The surface that this nanobody covered on its target, a putative bacterial transmembrane protein, was largely helical, with contributions from strands and loops. It combined phenylalanines, tyrosines and leucines with a helical lysine and asparagine and an arginine-rich stretch. All structures and binding outcomes described here were computed, and none was measured.

Target sequence: MRLSRSFPRCIPALLLAVWLPDAAATEEAPEPALRAVLFYNFLKFADLPANGSSDQVLNICVAARDPELLTAMGRLRERPLRSRRLAVRAYEAAADCDAIYVESRARWQAIVNGAGAPGALTVGAYAGFVDDGGIIELSFDRDRSRFDINLVAARQAGIRLYPQLLRLARRLID

Starting nanobody: QVQLVESGGGLVQVGGSLRLSCVVSGSISSLSIMGWYRQAPGKRREMVADIISGGSTDYAGSVKGRFTISRDNAKKTSYLQMNNVKPEDTGVYYCRLLSFRSYWGQGTQVTVSS

Predicted structure:
Amino acid sequence: MRLSRSFPRCIPALLLAVWLPDAAATEEAPEPALRAVLFYNFLKFADLPANGSSDQVLNICVAARDPELLTAMGRLRERPLRSRRLAVRAYEAAADCDAIYVESRARWQAIVNGAGAPGALTVGAYAGFVDDGGIIELSFDRDRSRFDINLVAARQAGIRLYPQLLRLARRLID
Amino acid sequence: QVQLVESGGGLVQVGGSLRLSCVVSGSISSLSIMGWYRQAPGKRREMVADIISGGSTDYAGSVKGRFTISRDNAKKTSYLQMNNVKPEDTGVYYCRLLSFRSYWGQGTQVTVSS
């Protein structure tokens, strides 16, 4: 008998207790946790240029009001990316952002009409974001996550997106 | 349906080595990230290492230089080679597959004894 832990009844109970600290298990993650996970994926499949940040930190800016989304995005601080720490904060004008998550058209318009998003990977979760000059548009359709990519905007920002990501885009603006 | 099965956990002496494996059943996207996370008693689950399908890796600072993640895309398997283990490496190690959804294994216990 190799470890007296051959009975799943102890392990499943402990795993369930461990897995539910943020109310939504990752197997059935709610919309905010799924958005954070997908945003992290886009960071992993992109080369981001230095943009006023140090070589040790990536500045992740969140242009959203939803507290659950801010909490979910804040968990990204626990994950390094190519030897850099992720510093996650609410978007503020004139911030040095290496990536910006944008919840609404109104927030994107405020960014565009202000300092803009020079050199930043921009990801928006509203319909038409890529047509508004954003780089990656997330959409959630019941059981599926889909995304569109604006390659013109990506090139203008100096952002290289990896082929693995491009192959799965629903729509590419080139 | 995607399932993840970890193996290779157990008891290891300080300074020793252990290799964890995670096999994925089901289809894997080219946009997949395979990873290892761990949870010590009373602590939050933390990232240990991950690797994208193209081979690029990231490590937690506490394990960098001691642990190595790799993946075999044909076998749909990730490996965590743990060298020079320390008491603080004790915990339940979970493999993760991240694509358009996040999938977790059941976890495997690693115990570092002095």

Residues were numbered sequentially along each chain, without an antibody numbering scheme. In the starting model, binder L31, I33 and I52 gathered around target F45, while binder F100 lay against target S145 and F147. Binder D50 and D58 both formed salt bridges with target K44. Each mutant was made from, and compared with, the best design up to that point, called the working design.

## S32P in CDR1

With S32P, the predicted complex seemed more loosely bound. Binder S32 had only grazed target F45, and the mutant could not be placed reliably on the target. Proline restricts the backbone and removes an amide hydrogen, so it may have disturbed the loop that presented binder L31 and I33. Serine was kept.

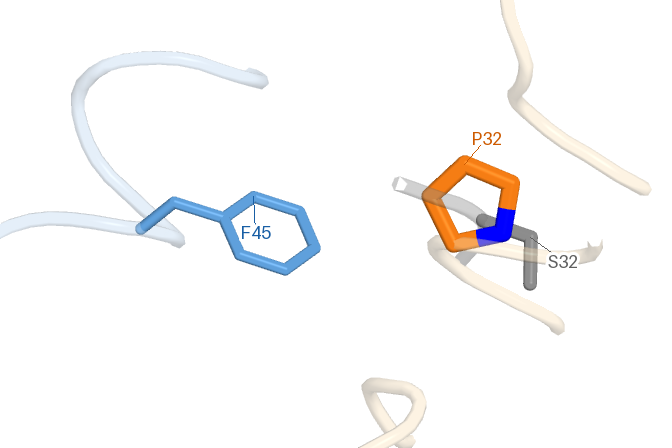
S32P is overlaid on the earlier design's pose near target F45, with the old side chain in gray, the new one in orange and the target residue in blue. Dashes in these pictures mark polar contacts in a single prediction; only those that persist from model to model count as bonds in the text.

## S53D in CDR2

S53D was a probable impairment to binding in the model. Binder S53 had made light contact with target F45 and Q164. No dependable pose emerged for the aspartate mutant, but a larger, charged group may have been hard to accommodate beside an aromatic ring. The starting sequence remained the working design.

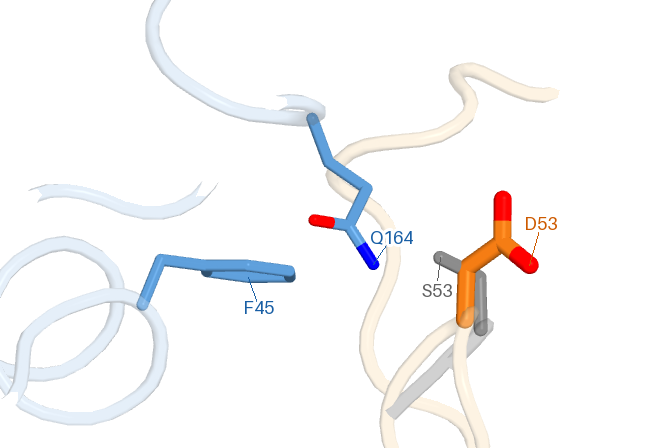
S53D is shown with target F45 and Q164.

## R96A in CDR3

R96A left the binder's predicted hold on the target tighter. Binder R96 had sat close to target R79, bringing two positive charges together, whereas alanine made no persistent target contact. Elsewhere, binder L31 gained packing against target N41, and binder I33 against target Y40. Relief of repulsion plausibly let the surfaces settle together. R96A was carried into the working design.

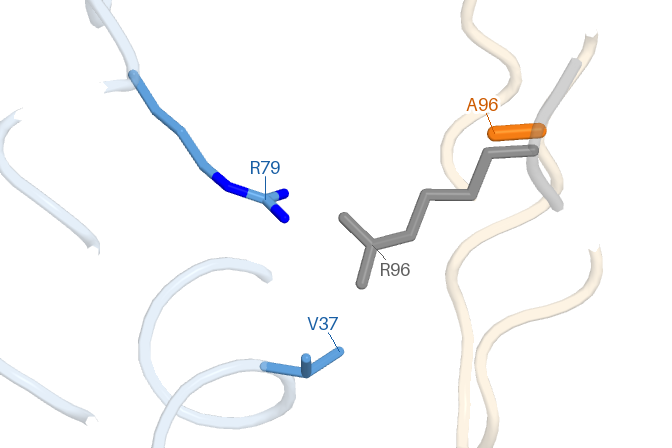
R96A is shown with target V37 and R79.

## S53Q in CDR2

Introduced into the binder, S53Q compromised the predicted affinity. In place of serine's slight contact with target F45 and Q164, the model offered no trustworthy arrangement. Glutamine is neutral, so charge alone could not account for both this loss and that of S53D. Added size was a likelier common cause, and the substitution was dropped.

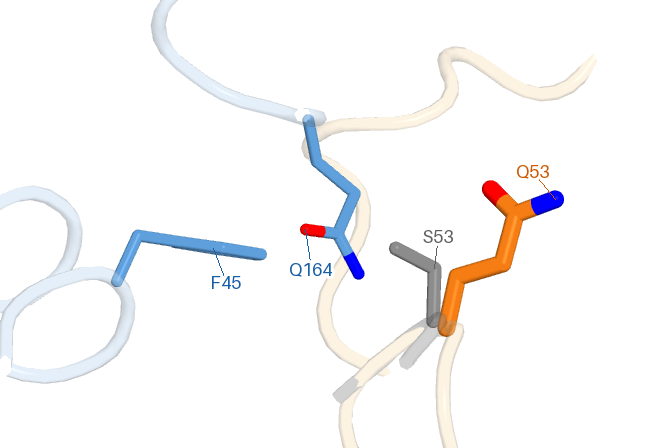
S53Q appears beside target F45 and Q164.

## F100S in CDR3

Owing to F100S, the modelled complex weakened. In the working design, the ring of binder F100 rested against target L38, S145 and F147. The mutant's position was uncertain, but a small, polar serine would hardly be expected to cover this mostly hydrophobic patch. Phenylalanine stayed.

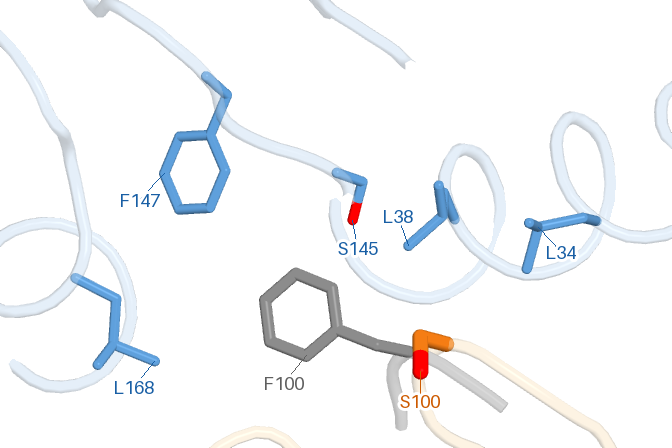
F100S is shown among target L34, L38, S145, F147 and L168.

## S30K in CDR1

S30K was likely a setback for predicted binding. Binder S30 had formed a hydrogen bond to the backbone of target Q164. Lysine carries its polar group much farther from the main chain and probably could not reproduce that short link, although its own contacts were unresolved. The working design kept S30.

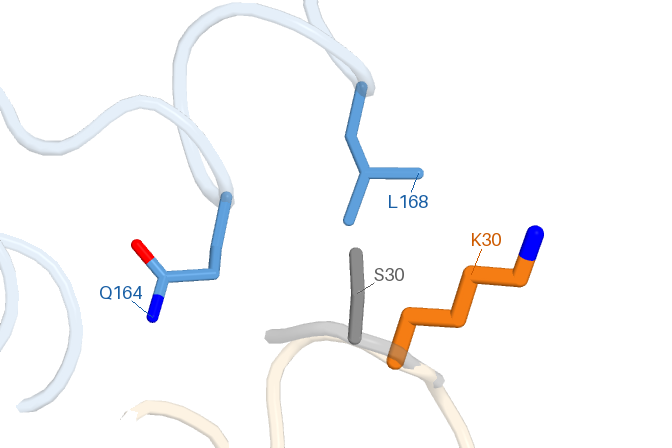
S30K is shown with target Q164 and L168.

## S99R in CDR3

With S99R, the computed complex seemed far more loosely bound. Binder S99 had brushed target V37, L38 and N41, and the mutant had no well-defined placement. A long, charged arginine may have found neither room nor an acidic partner against this helical surface. It was not retained.

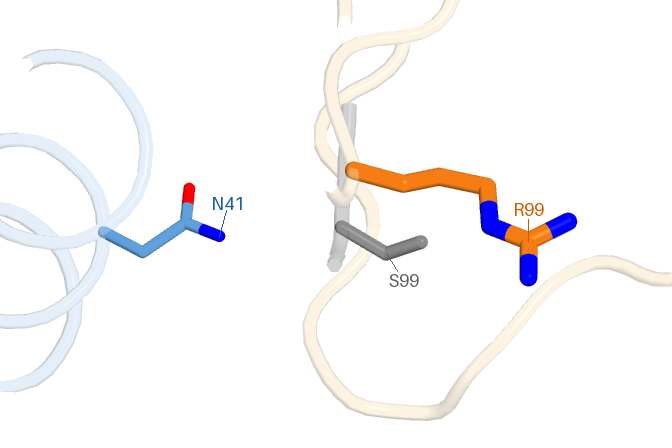
S99R appears beside target N41.

## S102G in CDR3

S102G came out of the prediction as a probable impairment. Binder S102 had only skimmed target E27 and V37, and the mutant's binding mode was unclear, so the contacts did not explain the loss. Extra loop flexibility from glycine was one possibility. Serine remained.

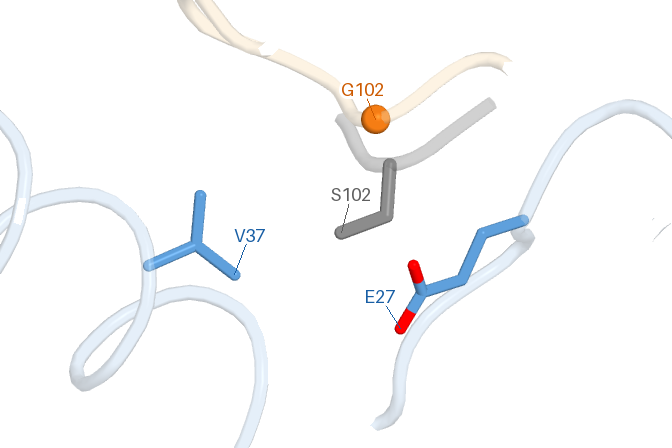
S102G is shown with target E27 and V37.

## I33T in CDR1

I33T left the modelled hold looser than that of the working design. Binder I33 had packed against target Y40, N41 and K44. Threonine kept the K44 contact and formed a hydrogen bond to N41, but gave up the packing against Y40 and N41. Binder L31 also lost its packing against target N41, while binder D58 gained a hydrogen bond to the backbone of target S83. The new polar contacts apparently did not repay the lost nonpolar coverage, and isoleucine was kept.

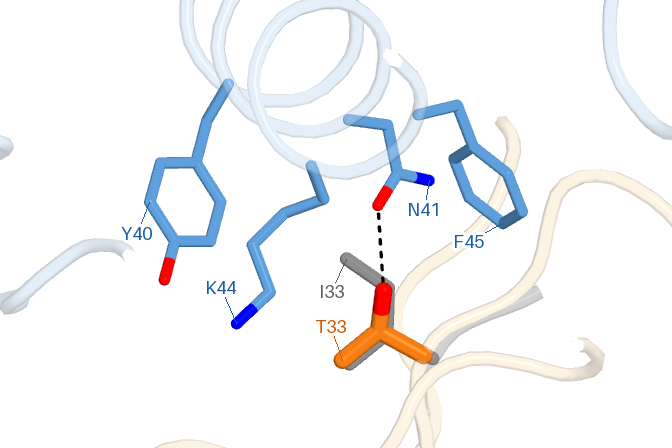
I33T is shown among target Y40, N41, K44 and F45.

## I52F in CDR2

Once in the binder, I52F gave a severely compromised predicted affinity. Binder I52 had nestled against target K44, F45 and Y162. Phenylalanine preserved the hydrophobic character, but its broad, rigid ring may not have fitted the same space. No reliable pose was available to confirm a clash, and the mutant was set aside.

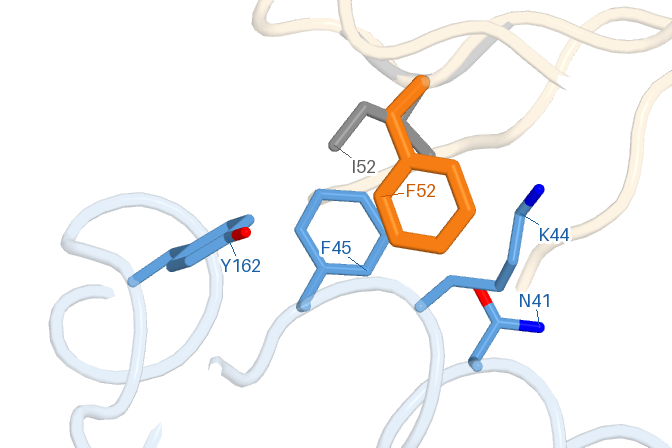
I52F is overlaid on the earlier design's pose, with target N41, K44, F45 and Y162.

## G54Y in CDR2

The predicted complex weakened as a result of G54Y. Binder G54 had been in marginal contact with target Q164, and the tyrosine could not be located with confidence. The loop may have needed glycine's backbone freedom, or simply lacked room for a ring. Glycine stayed.

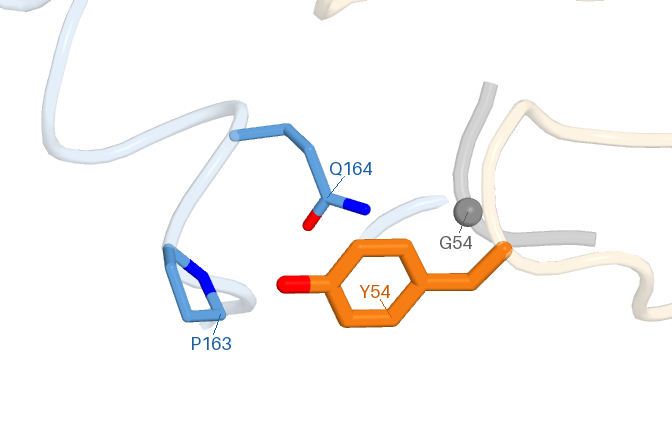
G54Y is shown with target P163 and Q164.

## S53L in CDR2

S53L was predicted to be a major setback. Binder S53 lay at the edge of target F45 and Q164, where leucine might in principle have added hydrophobic contact, yet no convincing complex resulted. Acidic, neutral polar and nonpolar replacements had now all lost ground, suggesting a need for serine's small size or its hydroxyl. Leucine was rejected.

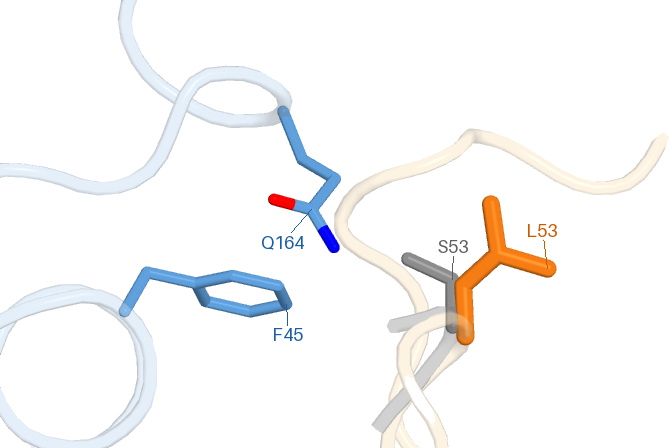
S53L appears beside target F45 and Q164.

## S53E in CDR2

With S53E, the modelled complex seemed much more loosely bound. Serine's light touch on target F45 and Q164 again gave way to an uncertain pose. Target R167 was in the vicinity, but nothing showed that glutamate could pair with it. The result fitted a position intolerant of larger side chains, and binder S53 was retained.

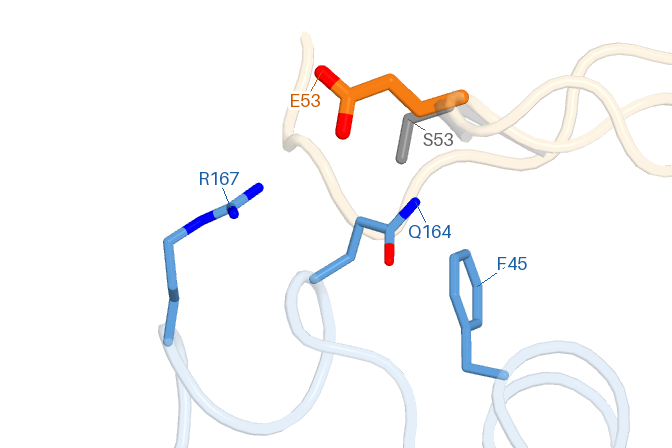
S53E is shown with target F45, Q164 and R167.

## I52L in CDR2

On this target, I52L was a probable impairment to computed binding. Leucine matches isoleucine in size but branches farther from the backbone, and the model no longer established the packing against target K44, F45 and Y162. Together with the larger loss from I52F, this suggested that the site selected for shape as well as hydrophobicity. Isoleucine remained.

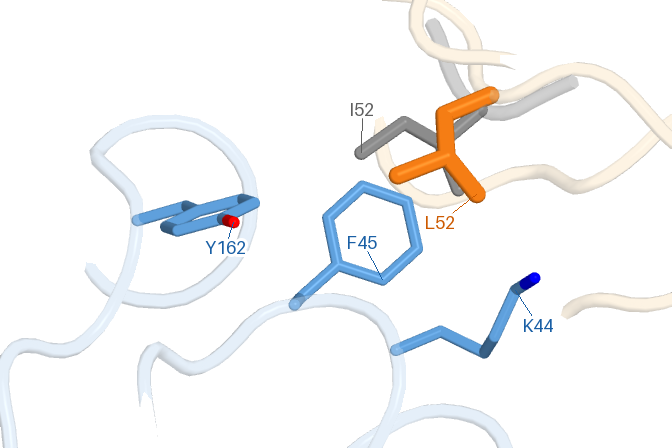
I52L is shown among target K44, F45 and Y162.

## S99V in CDR3

S99V left the binder's expected grip looser. Binder S99 had sat lightly against target V37, L38 and N41, and valine's contacts could not be determined. The penalty was smaller than for arginine, consistent with a confined position where even modest bulk was costly, though loss of the hydroxyl could also have mattered. Valine was not carried forward.

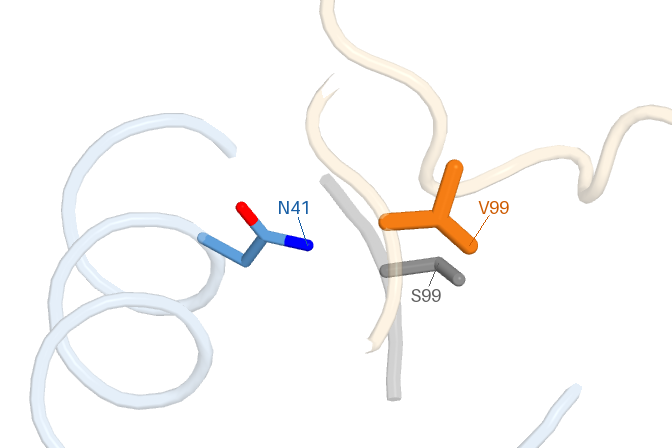
S99V appears beside target N41.

## R101G in CDR3

Introduced into the binder, R101G gave a greatly improved predicted affinity. Binder R101 had lain against target E28 and formed a salt bridge with it, whereas glycine only grazed target L34 and V37. Elsewhere, binder framework residue Y37 gained packing against target R79 and binder L98 against target Y40, while binder L31 lost its packing against target L168.

The local contacts alone did not explain the gain. Glycine may have let CDR3 relax into a better overall fit, worth more than a salt bridge, which often contributes little when exposed to water. R101G joined R96A in the working design.

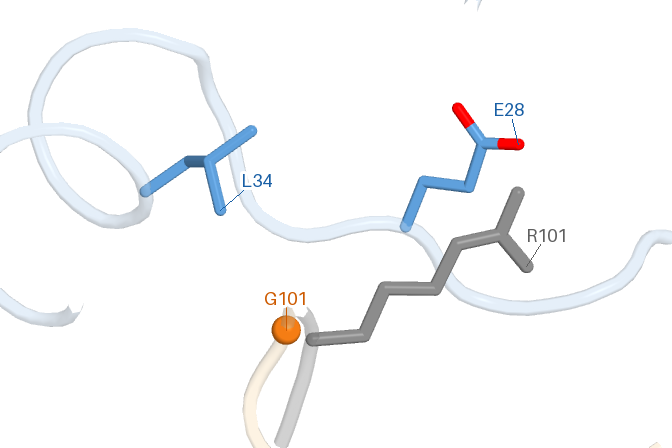
R101G is shown with target E28 and L34.

## S32M in CDR1

Owing to S32M, the computed complex weakened sharply. Binder S32 had made only glancing contact with target N41 and F45, and the mutant found no dependable placement. Like proline, methionine may have disrupted the seating of neighbouring binder L31 and I33, in this case through bulk. The working design was unchanged.

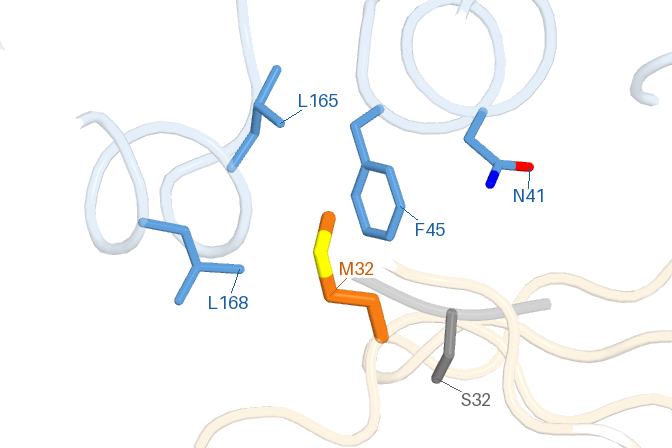
S32M is shown among target N41, F45, L165 and L168.

## The resulting design and the target's preferences

The best design was R96A/R101G, which had a confidently modelled interface and was predicted to bind far better than the starting nanobody.

Final sequence: QVQLVESGGGLVQVGGSLRLSCVVSGSISSLSIMGWYRQAPGKRREMVADIISGGSTDYAGSVKGRFTISRDNAKKTSYLQMNNVKPEDTGVYYCALLSFGSYWGQGTQVTVSS

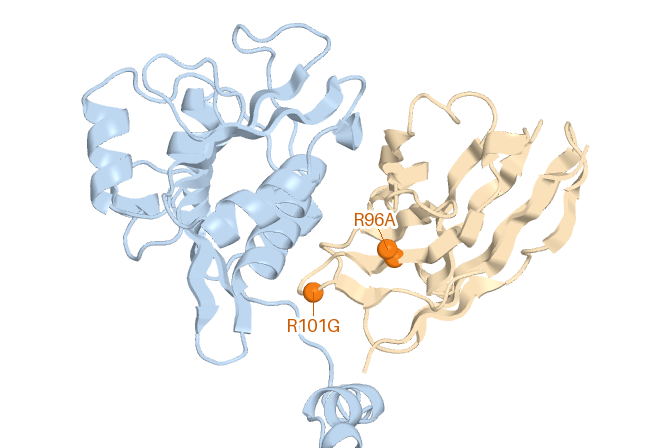
The whole final complex is shown with the target in pale blue, the binder in pale orange and the R96A/R101G positions as orange spheres.

The predictions favored a closely fitted hydrophobic core. Binder L31 covered target N41, F45, F147 and L165, and binder L98 met target Y40, although neither leucine was varied. Isoleucine was preferred to threonine at binder position 33, against target Y40, N41 and K44, and to leucine or phenylalanine at position 52, against target K44, F45 and Y162. Phenylalanine was preferred to serine at position 100, over target L38, S145 and F147.

Polar contacts accompanied this core. Binder position 30 favored serine, hydrogen-bonded to the backbone of target Q164. Binder D50 and D58 paired with target K44, and framework Y37 and M47 engaged target R79 and P80, respectively. The case for keeping these acids and framework residues rested on modelled contacts alone.

In CDR3, the predictions favored alanine at 96, which avoided a positive charge beside target R79, and glycine at 101, even at the cost of a salt bridge. They disfavored proline at binder position 32, glycine at 102, and every larger side chain tried at 32, 53, 54 and 99, where light contact with the target did not appear to mean spare room.